# Mutating a nanobody against a Nostoc tetratricopeptide repeat protein

Target, a tetratricopeptide repeat protein from Nostoc sp.: MLFIKFSCVAAYPHHESQSLSQFSYLHSALGEIPQAIDYGEQALAIAQNVNNSLFKGIALAVLGLAYLEAGKFVHSLRFIVASFIALPPWRGGDSKLLLALILKRFFKYLSKLSFIHLKKFIE

Starting nanobody: QVQLVESGGALVQPGGSLRLSCAASGFTGKPAVVRWYRQAPGKEREWVAGMYVDIGITSYEDSVKGRFTISRDDARNTVYLQMNSLKPEDTAVYYCNVISSKQYWGQGTQVTVSS

The predicted pose of the binder on its target:
Amino acid sequence: MLFIKFSCVAAYPHHESQSLSQFSYLHSALGEIPQAIDYGEQALAIAQNVNNSLFKGIALAVLGLAYLEAGKFVHSLRFIVASFIALPPWRGGDSKLLLALILKRFFKYLSKLSFIHLKKFIE
Amino acid sequence: QVQLVESGGALVQPGGSLRLSCAASGFTGKPAVVRWYRQAPGKEREWVAGMYVDIGITSYEDSVKGRFTISRDDARNTVYLQMNSLKPEDTAVYYCNVISSKQYWGQGTQVTVSS
Repeated sequence: MLFIKFSCVAAYPHHESQSLSQFSYLHSALGEIPQAIDYGEQALAIAQNVNNSLFKGIALAVLGLAYLEAGKFVHSLRFIVASFIALPPWRGGDSKLLLALILKRFFKYLSKLSFIHLKKFIE
Repeated sequence: QVQLVESGGALVQPGGSLRLSCAASGFTGKPAVVRWYRQAPGKEREWVAGMYVDIGITSYEDSVKGRFTISRDDARNTVYLQMNSLKPEDTAVYYCNVISSKQYWGQGTQVTVSS
């Protein structure tokens, strides 16, 4: 899983943003939430500076995952929605796969929520 | 090159209001995240509020929810913290924090809430 799609980041900001999003995803999978958020925010900053909506959408999706793993479900949903807005729904098969995997994780957590956590999610 | 300058800190009575400003200069791009932190005497610096600039997602530390509002003026490249219903517990040096390609900090502005 780690670095399966790792790219050279030094010369190409698009590759740098993509690699940072991959690091964010990895850290979320390892339960290392502060690092996941840090890498996701760096990825988002680069994607914004080069005005690339695909990489912006990917960065927003992995931030959504990081906040989901942190138990901040409403916050996570905001990022997932922002990712869908940035990613055209008729394009980006790999990006849609990423969002589908994140949504699977979202529903897994939802099925395990206590009443108190579900109330916070709805609010 | 990059500079963050906070202003607006003052002495104010409990229940009063203040607006802090953080003027940013020298940036080559739009920031991804802006935040406010505060540090009271003898305490560690704590997060107060944050905003993801492009998508407008905001968040607040529990003790300031409903009283403080983070905002940004894109044209002036300035971040604000509107502070209402101020309490003595809000007394601190307030710091502006910006995430772009790197993390940047301002030098702080003093807020004192005392009767």

The site is largely helical, with hydrophobic target residues such as Leu44, Phe79 and Ala82 among charged ones such as Glu41, Lys56 and Arg78. Numbering is sequential along each chain, and residues belong to the nanobody unless assigned to the target.

All structures and binding effects here are predicted rather than measured. Each mutant is built on and compared with the reference, the best design so far.

## Tyr52Trp

Q: Tyr52 in CDR2 hydrogen-bonds to target Glu41 and Tyr67 and rests against target Leu44 and Phe79. How does tryptophan compare?

A: Predicted affinity is far lower, and no reliable binding pose emerges. Tryptophan lacks the hydroxyl and is probably too bulky here.

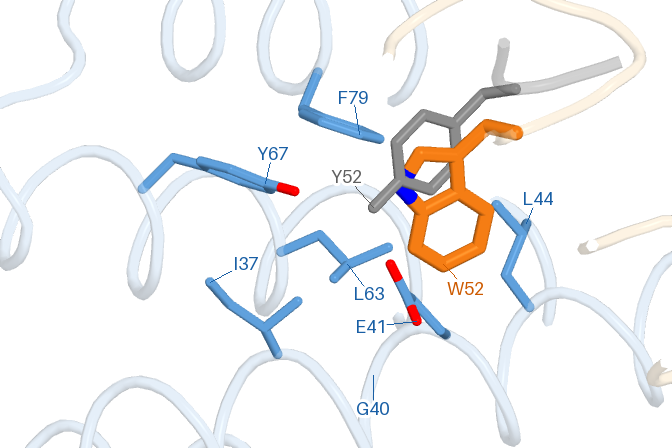
Tyr52Trp near target Glu41, Tyr67 and Phe79, with the old side chain gray, the new orange and target residues blue. Only one of the repeated predictions is pictured each time, with dashes for its possible hydrogen bonds; a bond that most other predictions lack is treated as absent in the text.

## Gly29Ser + Val33Leu + Ile57Leu

Q: In CDR1, Gly29 grazes target Asn49 and Val33 meets target Glu41, while Ile57 in CDR2 lies against target Arg78 and Phe79. What do these substitutions do?

A: The calculation strongly disfavors them and cannot place the nanobody with confidence. Altered packing is plausible, but no single mutation can be blamed.

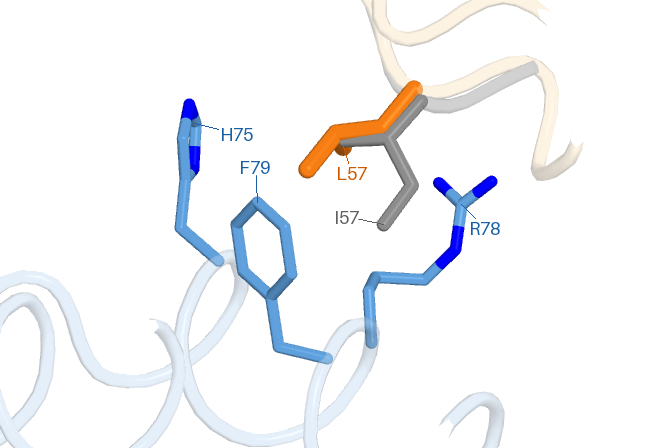
Ile57Leu beside target His75, Arg78 and Phe79.

## Ala32His + Arg35Tyr + Ser59Glu

Q: In CDR1, Ala32 touches target Leu44 and Ala45, and Arg35 forms a salt bridge with target Glu41. Ser59 in CDR2 brushes target His75. What if all three change?

A: The mutant is predicted to bind far more weakly, in an uncertain orientation. Removing a positive charge beside target Glu41 or crowding position 32 could contribute.

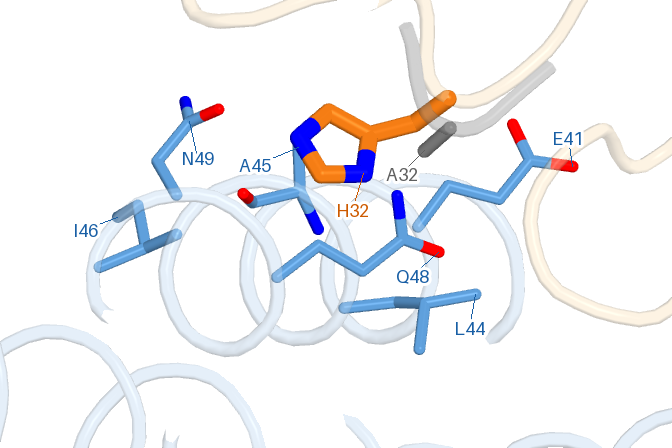
Ala32His, overlaid on the reference pose, near target Leu44, Ala45 and Gln48.

## Ala32Leu + Asp54Ala

Q: Ala32 sits against target Leu44 and Ala45, while Asp54 in CDR2 touches target Gln48 and pairs with target Lys56. How does a more hydrophobic pair fare?

A: The modelled interface deteriorates sharply, leaving no dependable pose. Alanine cannot form the salt bridge, and leucine may not fit against the helix.

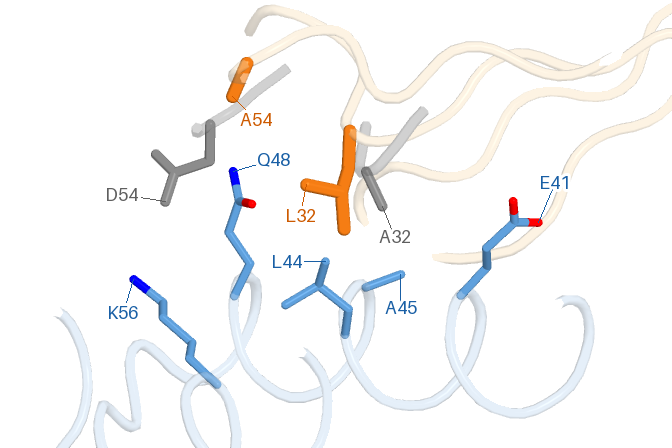
Ala32Leu and Asp54Ala with target Leu44, Ala45, Gln48 and Lys56.

## Lys30Arg + Tyr52Leu + Ile57Asp

Q: Lys30 in CDR1 skims target Gln48 and Asn49, Tyr52 bonds to target Glu41 and Tyr67, and Ile57 contacts target Arg78 and Phe79. What follows their replacement?

A: Predicted affinity falls steeply, and the arrangement is unresolved. Losing tyrosine's hydrogen bonds and putting a charge beside target Phe79 are both possible causes.

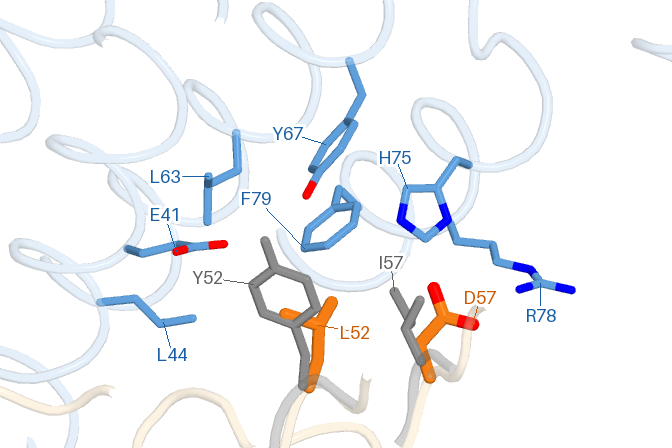
Tyr52Leu and Ile57Asp, overlaid on the reference pose, near target Glu41, Tyr67, Arg78 and Phe79.

## Asp54Glu + Ile55Leu

Q: Asp54 pairs with target Lys56, and its CDR2 neighbor Ile55 covers target Phe79 and Ala82. What happens when shape changes but chemistry stays?

A: The modelled interface improves, and this mutant replaces the starting design as the reference. Glu54 keeps the salt bridge, while Leu55 keeps the hydrophobic contacts and adds a backbone hydrogen bond to target Arg78. Arg35 gains a salt bridge to target Asp38 and Thr58 a backbone bond to target His75, although Pro31 loses its bond to target Gln48. Together the mutations may seat the loop better.

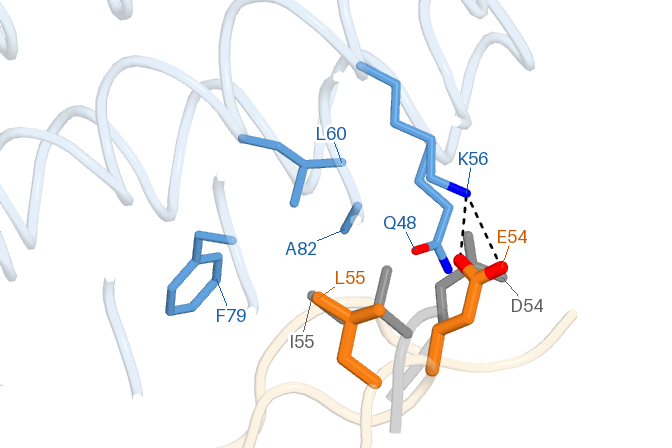
Asp54Glu and Ile55Leu with target Lys56, Phe79 and Ala82.

## Gly56Asn + Ile99Phe

Q: Gly56 in CDR2 just reaches target Arg78, and Ile99 in CDR3 rests on target Gln42 and Ala45. What do larger residues bring?

A: The mutant is predicted to bind more weakly. Both positions keep the same partners, so the contacts do not explain the decline.

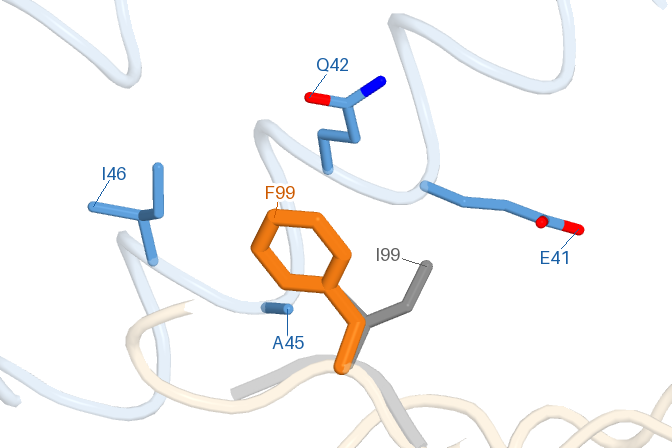
Ile99Phe near target Gln42 and Ala45.

## Val33Arg + Leu55Asp + Ser100Phe

Q: Val33 touches target Glu41, Leu55 covers target Phe79 and Ala82, and Ser100 in CDR3 grazes target Ala45 and Ile46. How are two charges and a ring received?

A: They are heavily disfavored by the calculation, which finds no convincing pose. Aspartate on a hydrophobic patch is probably costly, though the two bulkier residues may also interfere.

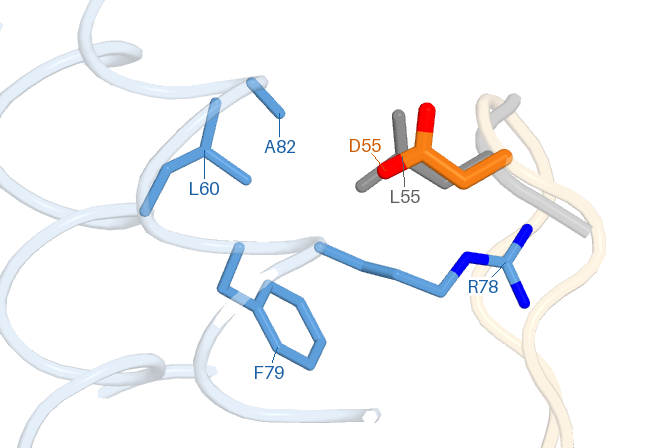
Leu55Asp, overlaid on the reference pose, near target Phe79 and Ala82.

## Ile57Leu + Ser101Thr

Q: Ile57 lies against target His75, Arg78 and Phe79, and Ser101 in CDR3 lightly touches target Ile46 and Asn49. How do their close relatives compare?

A: Predicted affinity is lower. Leu57 keeps the same partners and Thr101 settles against target Asn49, but Lys30 and Ala32 lose contacts with target Gln48, and Arg35 loses target Asp38. Different branching may shift how the nanobody sits.

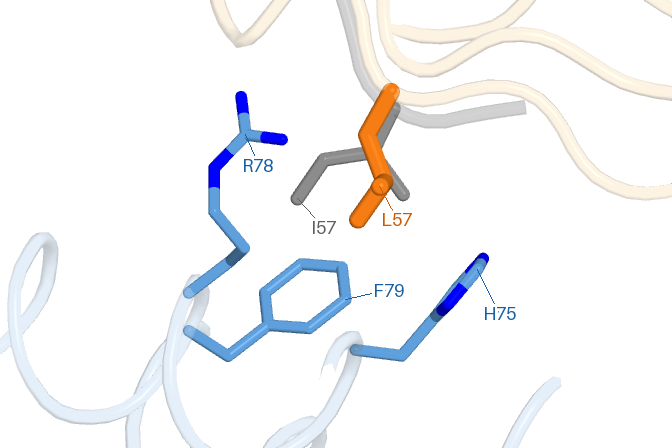
Ile57Leu among target His75, Arg78 and Phe79.

## Pro31Ile + Ile99Leu + Ser101Thr

Q: Pro31 in CDR1 brushes target Gln48, Ile99 rests on target Gln42 and Ala45, and Ser101 skims target Ile46 and Asn49. What does this combination do?

A: It is predicted to bind more tightly and becomes the reference. Ile31 has no stable target contact, Leu99 meets target Glu41 and Ala45, and Thr101 meets target Asn49. Lys30 trades its backbone bond to target Gln48 for bonds to target Asn49 and Asn51, and Glu54 bonds to target Gln48. Ala32 loses target Gln48 and Arg35 loses target Asp38.

Removing proline may let CDR1 rearrange, but that mutation is not isolated. Ser101Thr and the same lost contacts appeared in the previous mutant, so they alone do not decide the outcome.

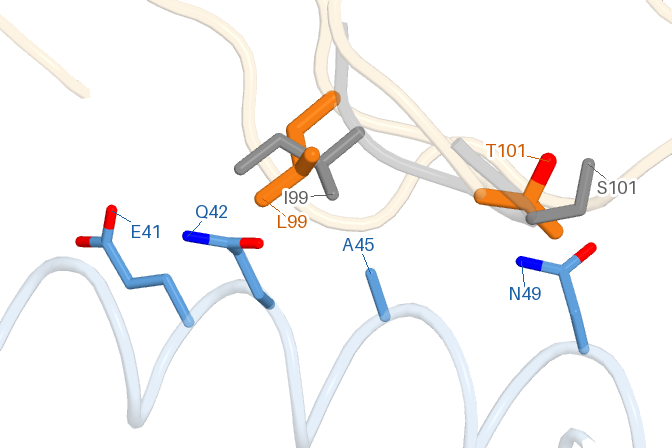
Ile99Leu and Ser101Thr with target Glu41, Gln42, Ala45 and Asn49.

## Ala32Val + Tyr52Trp

Q: Ala32 now touches target Ala45, and Tyr52 still bonds to target Glu41 and Tyr67. What if both grow?

A: The modelled interface deteriorates greatly, with no trustworthy pose. Tyr52Trp did this alone earlier, so valine's effect remains unknown.

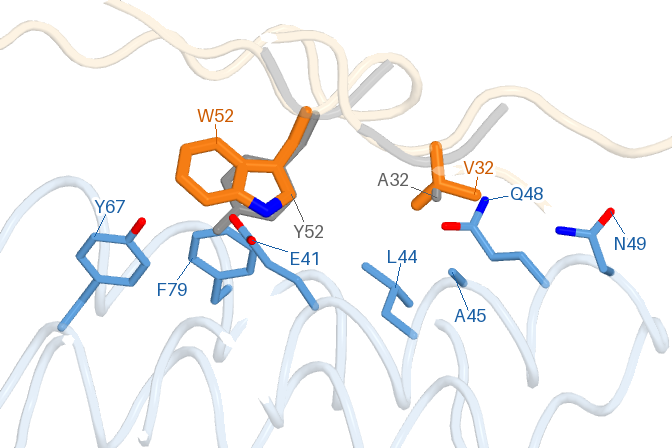
Ala32Val and Tyr52Trp near target Glu41, Ala45, Tyr67 and Phe79.

## Tyr52Arg + Gln103Glu

Q: Tyr52 contacts target Glu41, Leu44, Tyr67 and Phe79, whereas Gln103 in CDR3 has no lasting partner on the target. What do charged replacements do?

A: Much weaker binding is predicted, and the placement is unclear. Arginine could in principle pair with target Glu41, but probably cannot reproduce the fit of tyrosine's ring and hydroxyl.

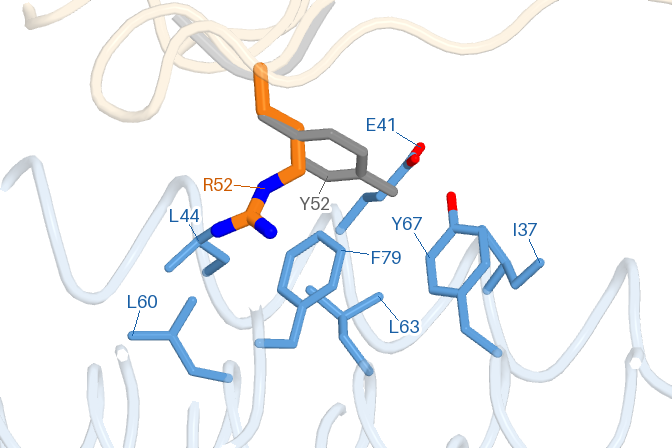
Tyr52Arg, overlaid on the reference pose, near target Glu41, Leu44, Tyr67 and Phe79.

## Arg35His + Tyr52Trp

Q: Arg35 and Tyr52 both engage target Glu41, by salt bridge and hydrogen bond respectively. What comes of changing them together?

A: The calculation strongly disfavors the pair and yields no reliable pose. Tryptophan may be sufficient cause, and histidine, shorter and mostly neutral, is unlikely to preserve the salt bridge.

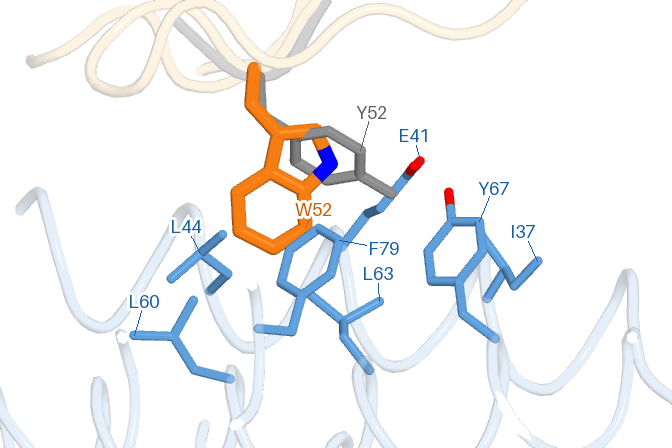
Tyr52Trp, overlaid on the reference pose, near target Glu41, Tyr67 and Phe79.

## Ser100Thr

Q: Ser100 makes glancing contact with target Ala45 and Asn49. What does an extra methyl group do?

A: Predicted affinity drops. Thr100 also grazes target Ile46, and Thr101 gains contact with that residue. These added contacts do not account for the result.

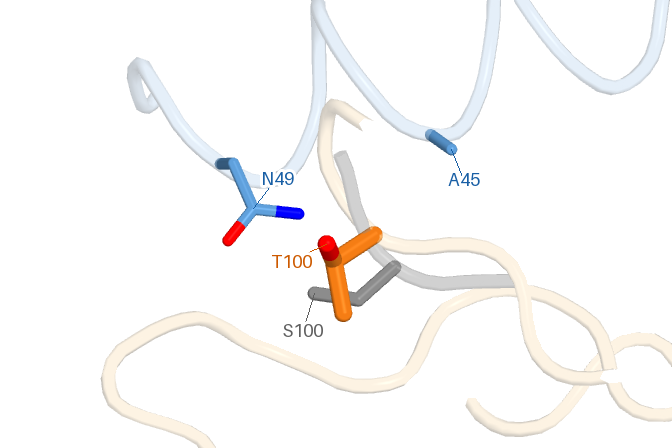
Ser100Thr beside target Ala45 and Asn49.

## Ile57Asp + Thr58Pro

Q: Ile57 rests on target His75, Arg78 and Phe79, and the backbone of Thr58 in CDR2 bonds to target His75. How do aspartate and proline fare?

A: The mutant is predicted to bind far more weakly. Asp57 bonds to target His75 and forms a salt bridge with target Arg78, but leaves target Phe79. Pro58 loses the backbone bond, and Leu55 loses target Ala82. The new polar contacts apparently cannot offset these losses, though either mutation could be responsible.

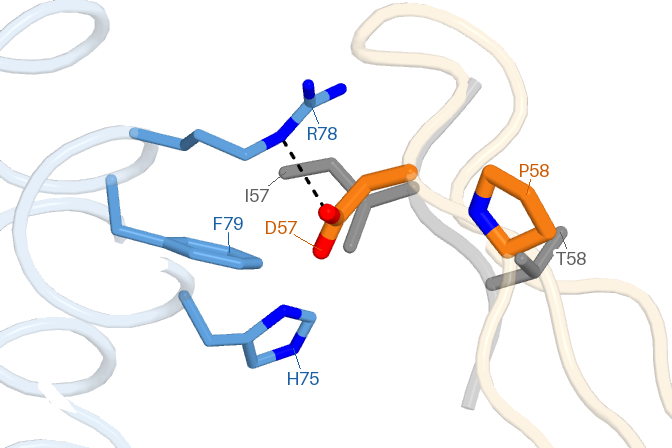
Ile57Asp and Thr58Pro with target His75, Arg78 and Phe79.

## Lys102Gly

Q: Lys102 in CDR3 makes no persistent target contact. What happens without its side chain?

A: Predicted affinity is higher, making this the reference. Gly102 has no steady contact either, but Arg35 regains target Asp38, framework Asp62 pairs with target Lys72, and Leu99 exchanges target Ala45 for target Gln42. The effect is presumably indirect, through loop flexibility or reduced positive charge.

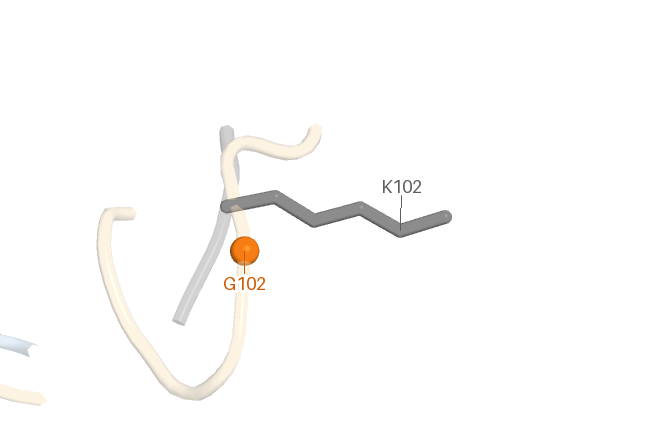
Lys102Gly, with no target residue close enough to be drawn.

## Lys30Tyr + Ala32Asp + Ile57Trp

Q: Lys30 hydrogen-bonds to target Gln48, Asn49 and Asn51, Ala32 touches target Ala45, and Ile57 contacts target Arg78 and Phe79. What do two aromatics and an acid do?

A: The modelled interface deteriorates severely, and no credible pose remains. Lost lysine bonds, a buried charge at position 32 or crowding at position 57 could each contribute.

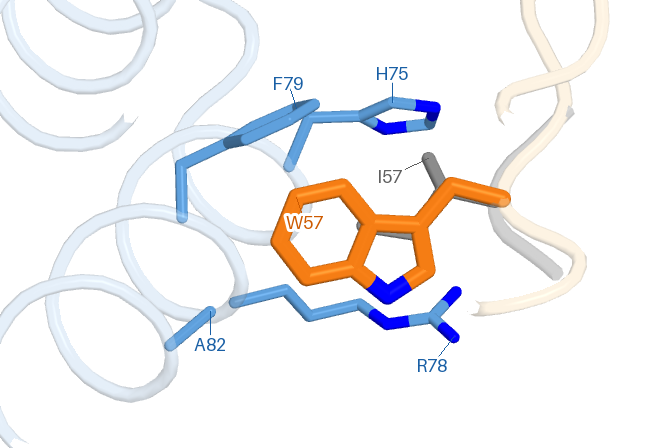
Ile57Trp, overlaid on the reference pose, near target His75, Arg78 and Phe79.

## The resulting design and what this target wants

Best design overall: QVQLVESGGALVQPGGSLRLSCAASGFTGKIAVVRWYRQAPGKEREWVAGMYVELGITSYEDSVKGRFTISRDDARNTVYLQMNSLKPEDTAVYYCNVLSTGQYWGQGTQVTVSS

It carries Pro31Ile + Asp54Glu + Ile55Leu + Ile99Leu + Ser101Thr + Lys102Gly. It is predicted to bind far more tightly than the starting nanobody, and its interface is modelled with confidence.

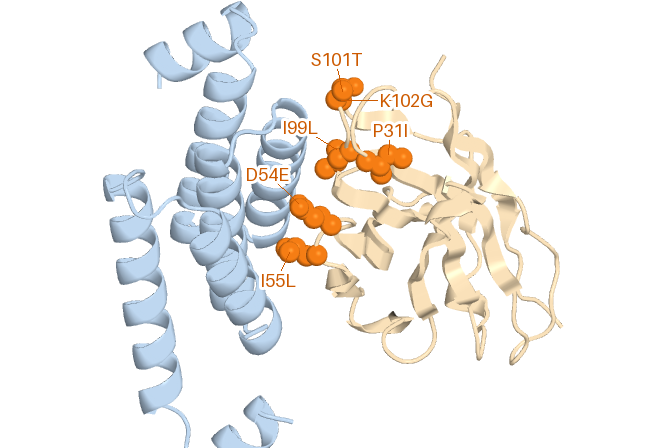
The final complex, with the target pale blue, the nanobody pale orange and side chains that differ from the start as orange spheres.

The predictions favor tyrosine at position 52, where it combines ring packing with hydrogen bonds to target Glu41 and Tyr67. Beside it they favor medium aliphatic residues, Leu55 and Ile57, over the patch around target Phe79. Complementary charges surround this core: Arg35 with target Asp38 and Glu41, Glu54 with target Lys56, and Asp62 with target Lys72.

In the favored CDR1, Lys30 bonds to target Gln48, Asn49 and Asn51, while Ala32 and Val33 stay small. In CDR3, Leu99 lies against target Glu41 and Gln42, Ser100 and Thr101 engage target Asn49, and glycine is preferred to lysine at position 102.

Single mutants argue against tryptophan at position 52 and threonine at position 100. Less certainly, because the mutations came in groups, the predictions also disfavor other replacements of Tyr52, loss of Arg35, larger residues at positions 32 and 33, and aspartate at position 55 or 57.